A glutamate on a helix sits in the middle of the site we are looking at today, with another acidic side chain a turn away and leucines close by. Alongside that helix runs a strand whose backbone is open to hydrogen bonding. The target is a PqqD family protein from Streptomyces, possibly just one domain of it, and the binder is a 125-residue nanobody.

Here is the target: MDAGPPLTEKSVVRRSTDIRVRKFRGSLLVARADSTLELDEVAEFVFKRLDGATTVRQIGELLSTEYDVSADEATADSVELLSELLACGMVTVAV

And here is the starting nanobody: QVQLVESGGGSVQAGGSLRLSCAASGQTDSLRFLGWFRQAPGKEREGVAALISRGRIKYYADSVKGRFTVSLDNAKNTVYLQMNSLKPEDTALYYCAAQEGYVPPDPDSDGDYYWGQGTQVTVSA

Everything about binding here is a computer prediction, and the structures too are modelled rather than measured. Numbering runs sequentially along each chain, with no antibody scheme.

That central glutamate is the target's E84, and its acidic neighbour is E80. At the start, the binder's CDR2 and nearby framework lie along the target strand, with I57 reaching among the target's L37, L39, L81 and L85. CDR1 and CDR3 meet the helix. Every edit is made in the binder, and each mutant is compared with the parent, meaning the best design so far.

We begin in CDR3 with Y102P/V103L/P104S. Y102 rests against the target's S83, E84 and A87 and hydrogen bonds to the S83 backbone, V103 only grazes E84, and P104 leans on A87. As long as this trio is included, the binder is predicted to fall far short of the parent. The model finds no reliable pose, so we have no new contacts to read and cannot single out any one edit.

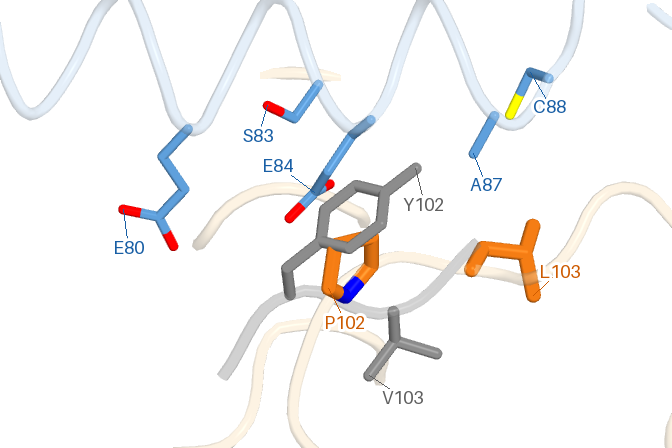
Y102P and V103L near the target's E80, S83, E84, A87 and C88, with old side chains in gray, new ones in orange and target residues in blue. Only one of the repeated predictions is pictured each time, with dashes for its possible hydrogen bonds; some don't hold up in repeat predictions, and the text doesn't count them.

Now take R56K, in CDR2. The arginine makes a backbone-to-backbone hydrogen bond with the target's D40 and lies against D40 and V42. Think of R56K as a predicted downgrade to binding. Lysine keeps the backbone bond and the D40 contact but loses V42. The charge is unchanged, so arginine's longer reach and broad, flat tip probably matter here.

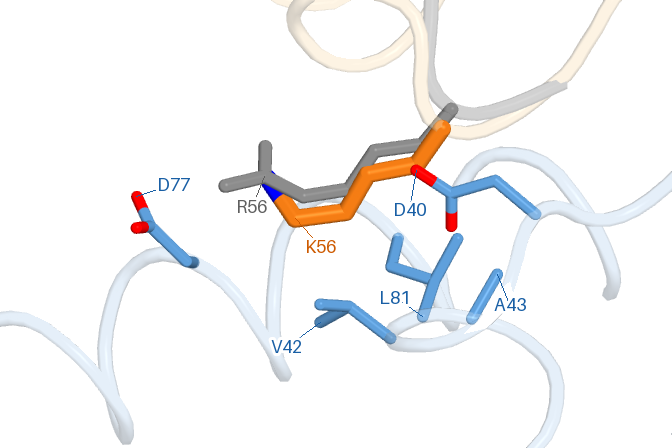
R56K with the target's D40, V42, A43, D77 and L81.

Also in CDR2 is R54P, which replaces an arginine that forms salt bridges with the target's D77 and E80. The predicted consequence for complex formation is a loss. No dependable pose emerges. Proline both removes the charge and constrains the backbone, and either could be responsible.

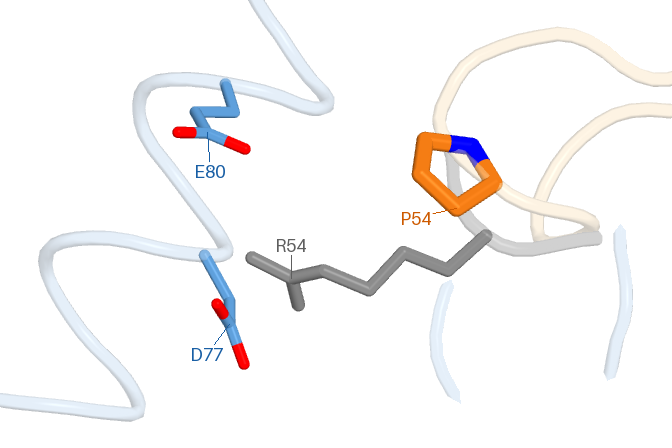
R54P beside the target's D77 and E80.

With K58Y we reach the strand pairing, where K58 lies against the target's E38 and hydrogen bonds to it, backbone to backbone. Predicted affinity for the K58Y variant goes down. Again the model cannot place the binder with confidence. Tyrosine could in principle make the same backbone bond, so I suspect that a flexible, positive side chain suits this acidic neighbour better than a bulky ring.

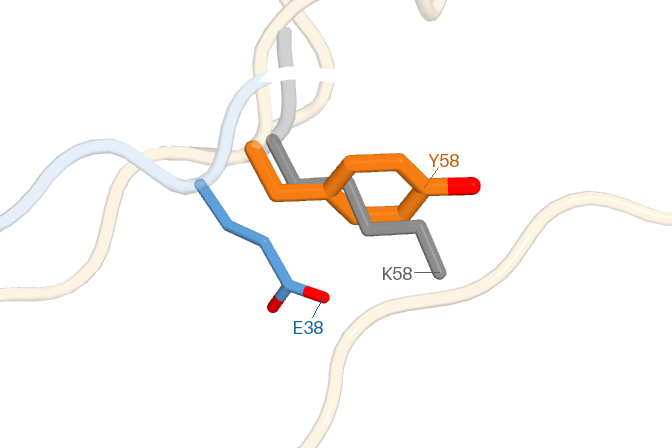
K58Y next to the target's E38.

Back in CDR3, consider Y102P/D106L/S109P. Y102 has its contacts with the target's S83, E84 and A87, while neither D106 nor S109 touches the target steadily. This variant is predicted to be a far stronger binder, and it becomes the parent. P102 sits against S83 and E84, L106 reaches the target's S35 and C88, and P109 stays clear.

The rest of the interface adjusts. The binder's R32 gains a salt bridge to E84, S53 hydrogen bonds to E84, and P105 meets the target's L37. Meanwhile I57 lets go of the target's L39, Y60 loses its backbone bond to T36, and D62 no longer lies against D34. Leucine plausibly covers a nonpolar patch that aspartate could not, and the prolines may stiffen the loop, but the three edits share the credit.

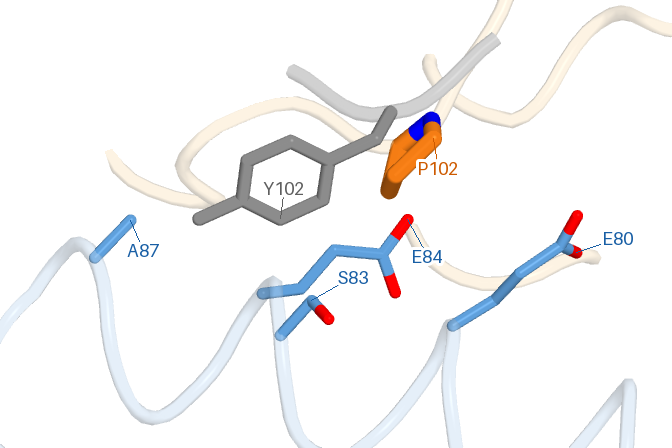
Y102P with the target's E80, S83, E84 and A87.

On this new parent comes V103L alone, at a valine that only brushes the target's E84. As long as V103L is included, the binder is expected to underperform the parent by a wide margin. Leucine merely skims E84 and A87. Although I57 regains L39, the R32 salt bridge to E84 disappears, P104 leaves A87 and P105 leaves L37. So position 103 may matter for the shape of the loop, and this edit could have contributed to the first mutant's result.

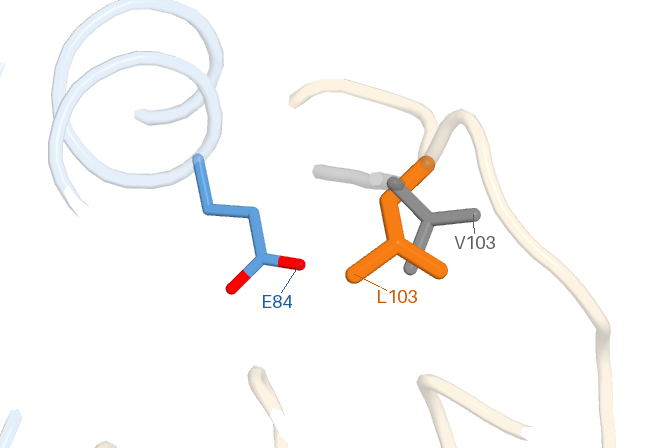
V103L near the target's E84.

S53A removes the CDR2 hydroxyl that hydrogen bonds to the target's E84. Think of this one as a step down in predicted binding. Alanine has only faint contact with E80 and E84, and the same R32, P104 and P105 contacts drop away, despite gains for I57 on L39 and K65 on T36. The serine seems to help hold E84 where the other loops can use it.

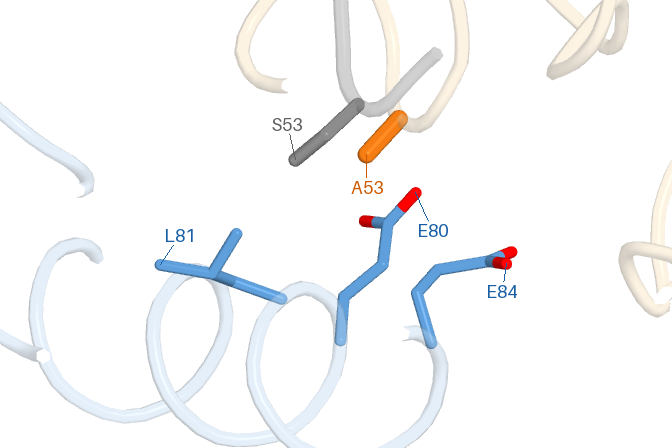
S53A among the target's E80, L81 and E84.

Further along CDR2 is Y59R, where the tyrosine lies on the target's L37. For complex formation, the model predicts a large loss. Arginine still touches L37, I57 reaches L39, and V103 gains a backbone hydrogen bond to E84. But R32 loses its salt bridge to E84, S53 its hydrogen bond, and P104 its contact with A87. An aromatic ring is probably a better cover for this leucine than a mobile, charged chain.

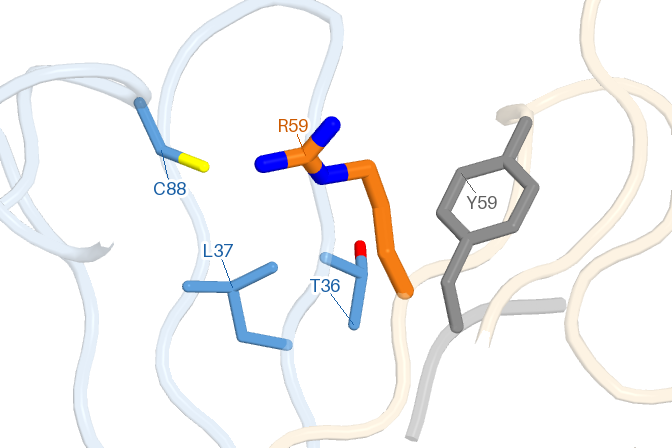
Y59R with the target's T36, L37 and C88.

Y113F takes the hydroxyl off a CDR3 tyrosine that has no lasting contact with the target. Predicted affinity stays about the same. Phenylalanine makes no steady contact either, so the hydroxyl appears to matter little, and we keep the parent with its tyrosine.

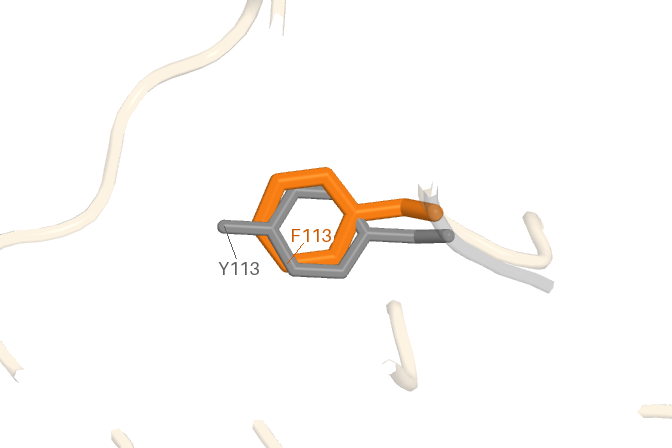
Y113F, with no target residue close enough to be drawn.

Next is L106M, at the leucine resting on the target's S35 and C88. The L106M variant is a stronger binder in the prediction, so we carry it forward. Methionine keeps those contacts and adds the target's L37. Its unbranched, flexible chain probably settles further into this largely nonpolar patch between strand and helix.

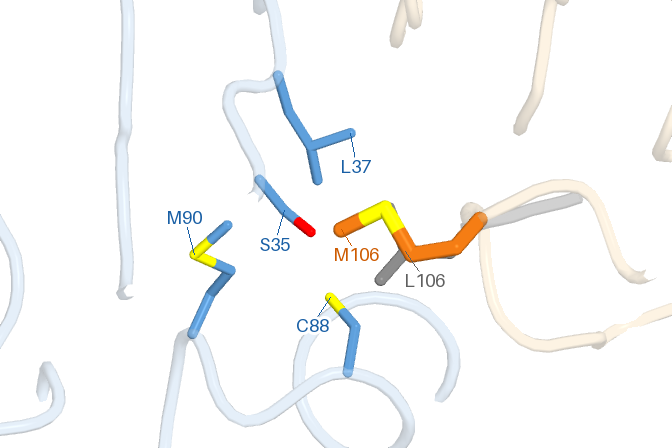
L106M with the target's S35, L37, C88 and M90.

S53R/P105S/M106D changes two loops together. S53 hydrogen bonds to the target's E84, P105 lies against L37, E84 and C88, and M106 covers S35, L37 and C88. As long as these edits are included, the binder is predicted to trail the parent badly. There is no trustworthy pose to inspect. Arginine may crowd the serine's spot, and polar side chains at 105 and 106 may suit the greasy patch poorly, but we cannot separate these effects.

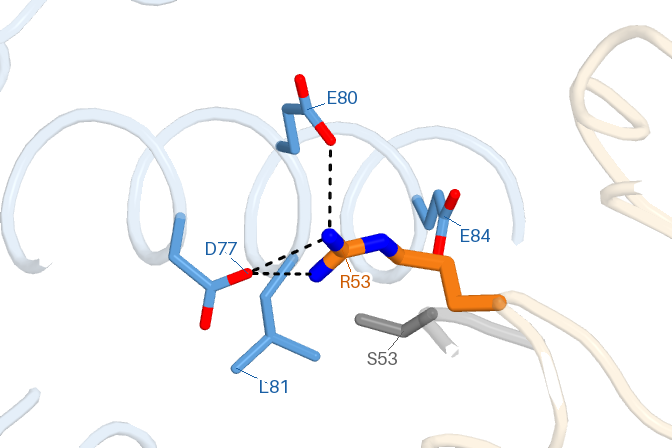
S53R near the target's D77, E80, L81 and E84.

Now P104S by itself, at the proline leaning on the target's A87. Think of P104S as a predicted upgrade to binding, which gives us a new parent. Serine also sits on A87, so the contacts do not explain the gain; perhaps a freer backbone lets the loop settle. Notice that both P104S and Y102P were in our first mutant. A poor combination can contain edits worth keeping in another setting.

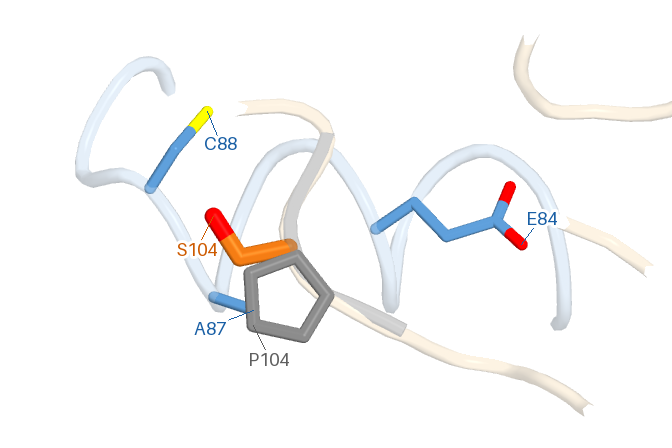
P104S beside the target's E84, A87 and C88.

We stay in CDR3 for E100D/V103A/P105L. E100 has no steady partner on the target, V103 lightly touches E84 and A87, and P105 meets L37, E84 and C88. The computed consequence for the complex is a heavy loss. D100 and A103 behave much like the residues they replace, while L105 keeps L37 and C88 but loses E84. R54 picks up a salt bridge to E80, yet P102 comes off E84, S104 off A87 and M106 off L37. That suggests a shifted loop, though no single edit can be blamed.

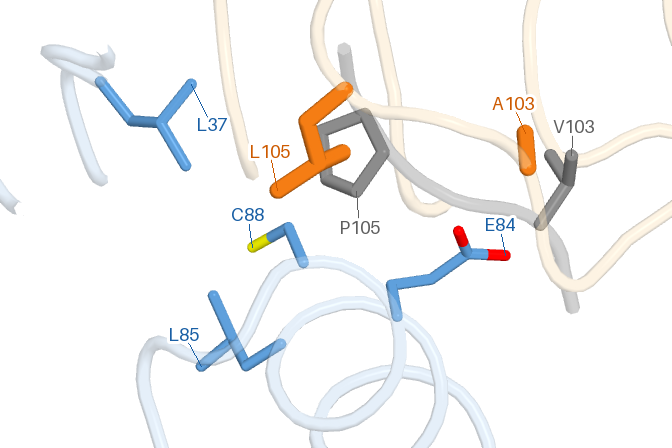
P105L and V103A with the target's L37, E84, L85 and C88.

Over in CDR1, R32L replaces an arginine that lies against the target's E80 and E84 and forms salt bridges with both. Predicted affinity for the R32L variant goes down sharply. Leucine touches only E80. The binder's K65 gains a hydrogen bond to T36, but Y60 slips from E38 and M106 from L37. The likely problem is that the glutamates are left without their positive partner.

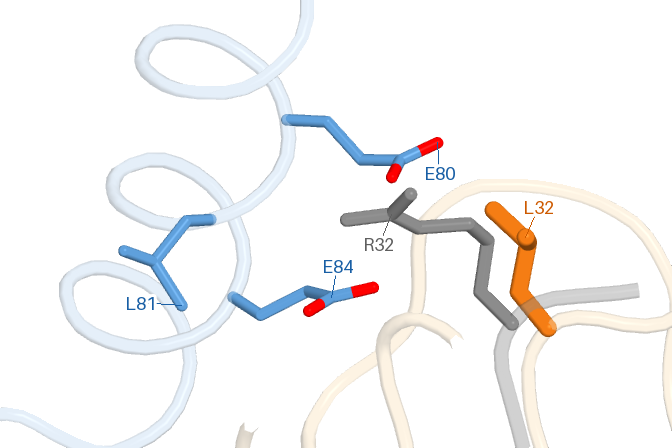
R32L near the target's E80, L81 and E84.

R32Q puts a neutral, polar side chain in place of that same arginine bridging E80 and E84. The R32Q variant is modelled as a much weaker binder than the parent. Glutamine touches E80 and hydrogen bonds to it, but does not engage E84, which S53 and P102 also release. Together with the leucine, this suggests that the position needs charge and reach, and that polarity alone is not enough.

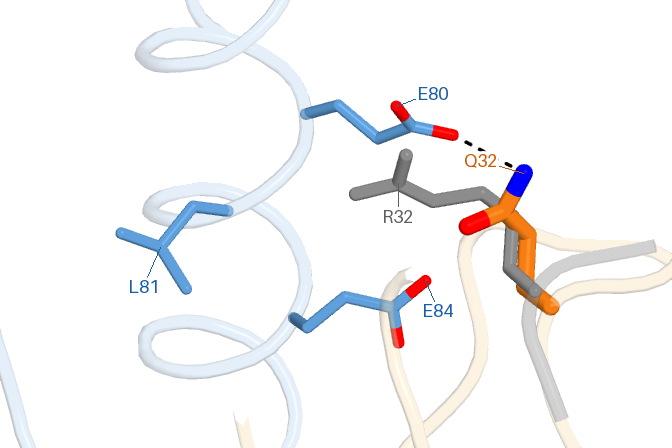
R32Q near the target's E80, L81 and E84.

Consider P105T, at the CDR3 proline nestled against the target's L37, E84 and C88. As long as P105T is included, the binder is expected to lag far behind the parent. Threonine has no stable contact with the target. R32 loses E84 and Y60 loses E38, and new salt bridges from R54 to D77 and E80, plus a backbone hydrogen bond from S53 to E84, do not compensate. Since the mutants with serine or leucine here also fared poorly, albeit alongside other edits, I infer that proline supplies both a nonpolar surface and the loop's shape.

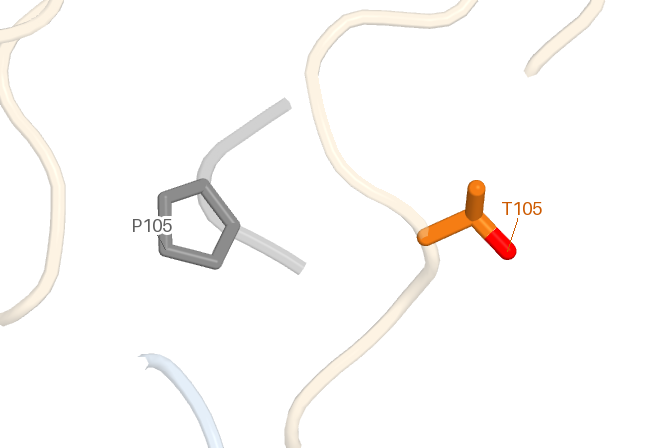
P105T, with the old binder laid onto the new pose and no target residue close enough to be drawn.

The best design overall is therefore the parent that emerged from P104S. It carries Y102P/P104S/D106M/S109P relative to the start, all in CDR3, and it is predicted to bind far better than the starting nanobody, with a confidently modelled interface.

Here is its sequence: QVQLVESGGGSVQAGGSLRLSCAASGQTDSLRFLGWFRQAPGKEREGVAALISRGRIKYYADSVKGRFTVSLDNAKNTVYLQMNSLKPEDTALYYCAAQEGPVSPMPDPDGDYYWGQGTQVTVSA

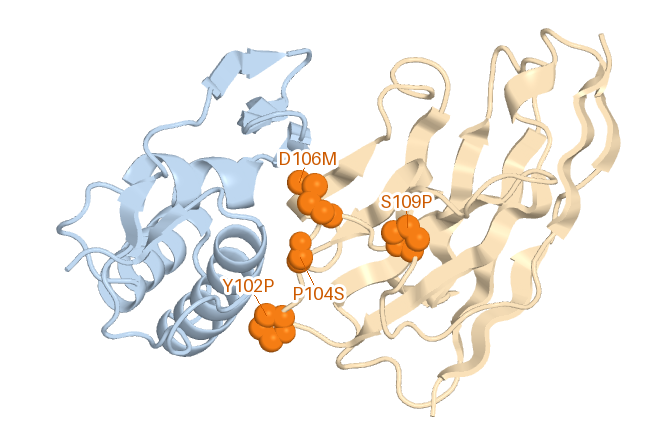
The whole final complex, with the target in pale blue, the binder in pale orange and the side chains that differ from the start as orange spheres.

So what does this target want? On its acidic helix, the predictions favor the binder's R32 bridging E80 and E84, with S53 offering a hydroxyl to E84 and I52 resting alongside. Along the strand and the loop beyond it, they favor backbone pairing from K58 to E38 and from R56 to D40, with that arginine also forming a salt bridge to D40 and reaching V42. The target's leucines call for nonpolar cover, with I57 on L37, L81 and L85 and the ring of Y59 on L37. In CDR3, the favored arrangement has P102 against S83 and E84, a serine on A87, P105 against L37, E84 and C88, and a flexible, hydrophobic M106 on S35 and L37.

The predictions argue against taking the charge from 32 or the hydroxyl from 53, and against proline at 54, lysine at 56, tyrosine at 58 or arginine at 59. They also favor leaving P105 and V103 alone, even though that valine hardly meets the target, probably because it helps position the residues that do.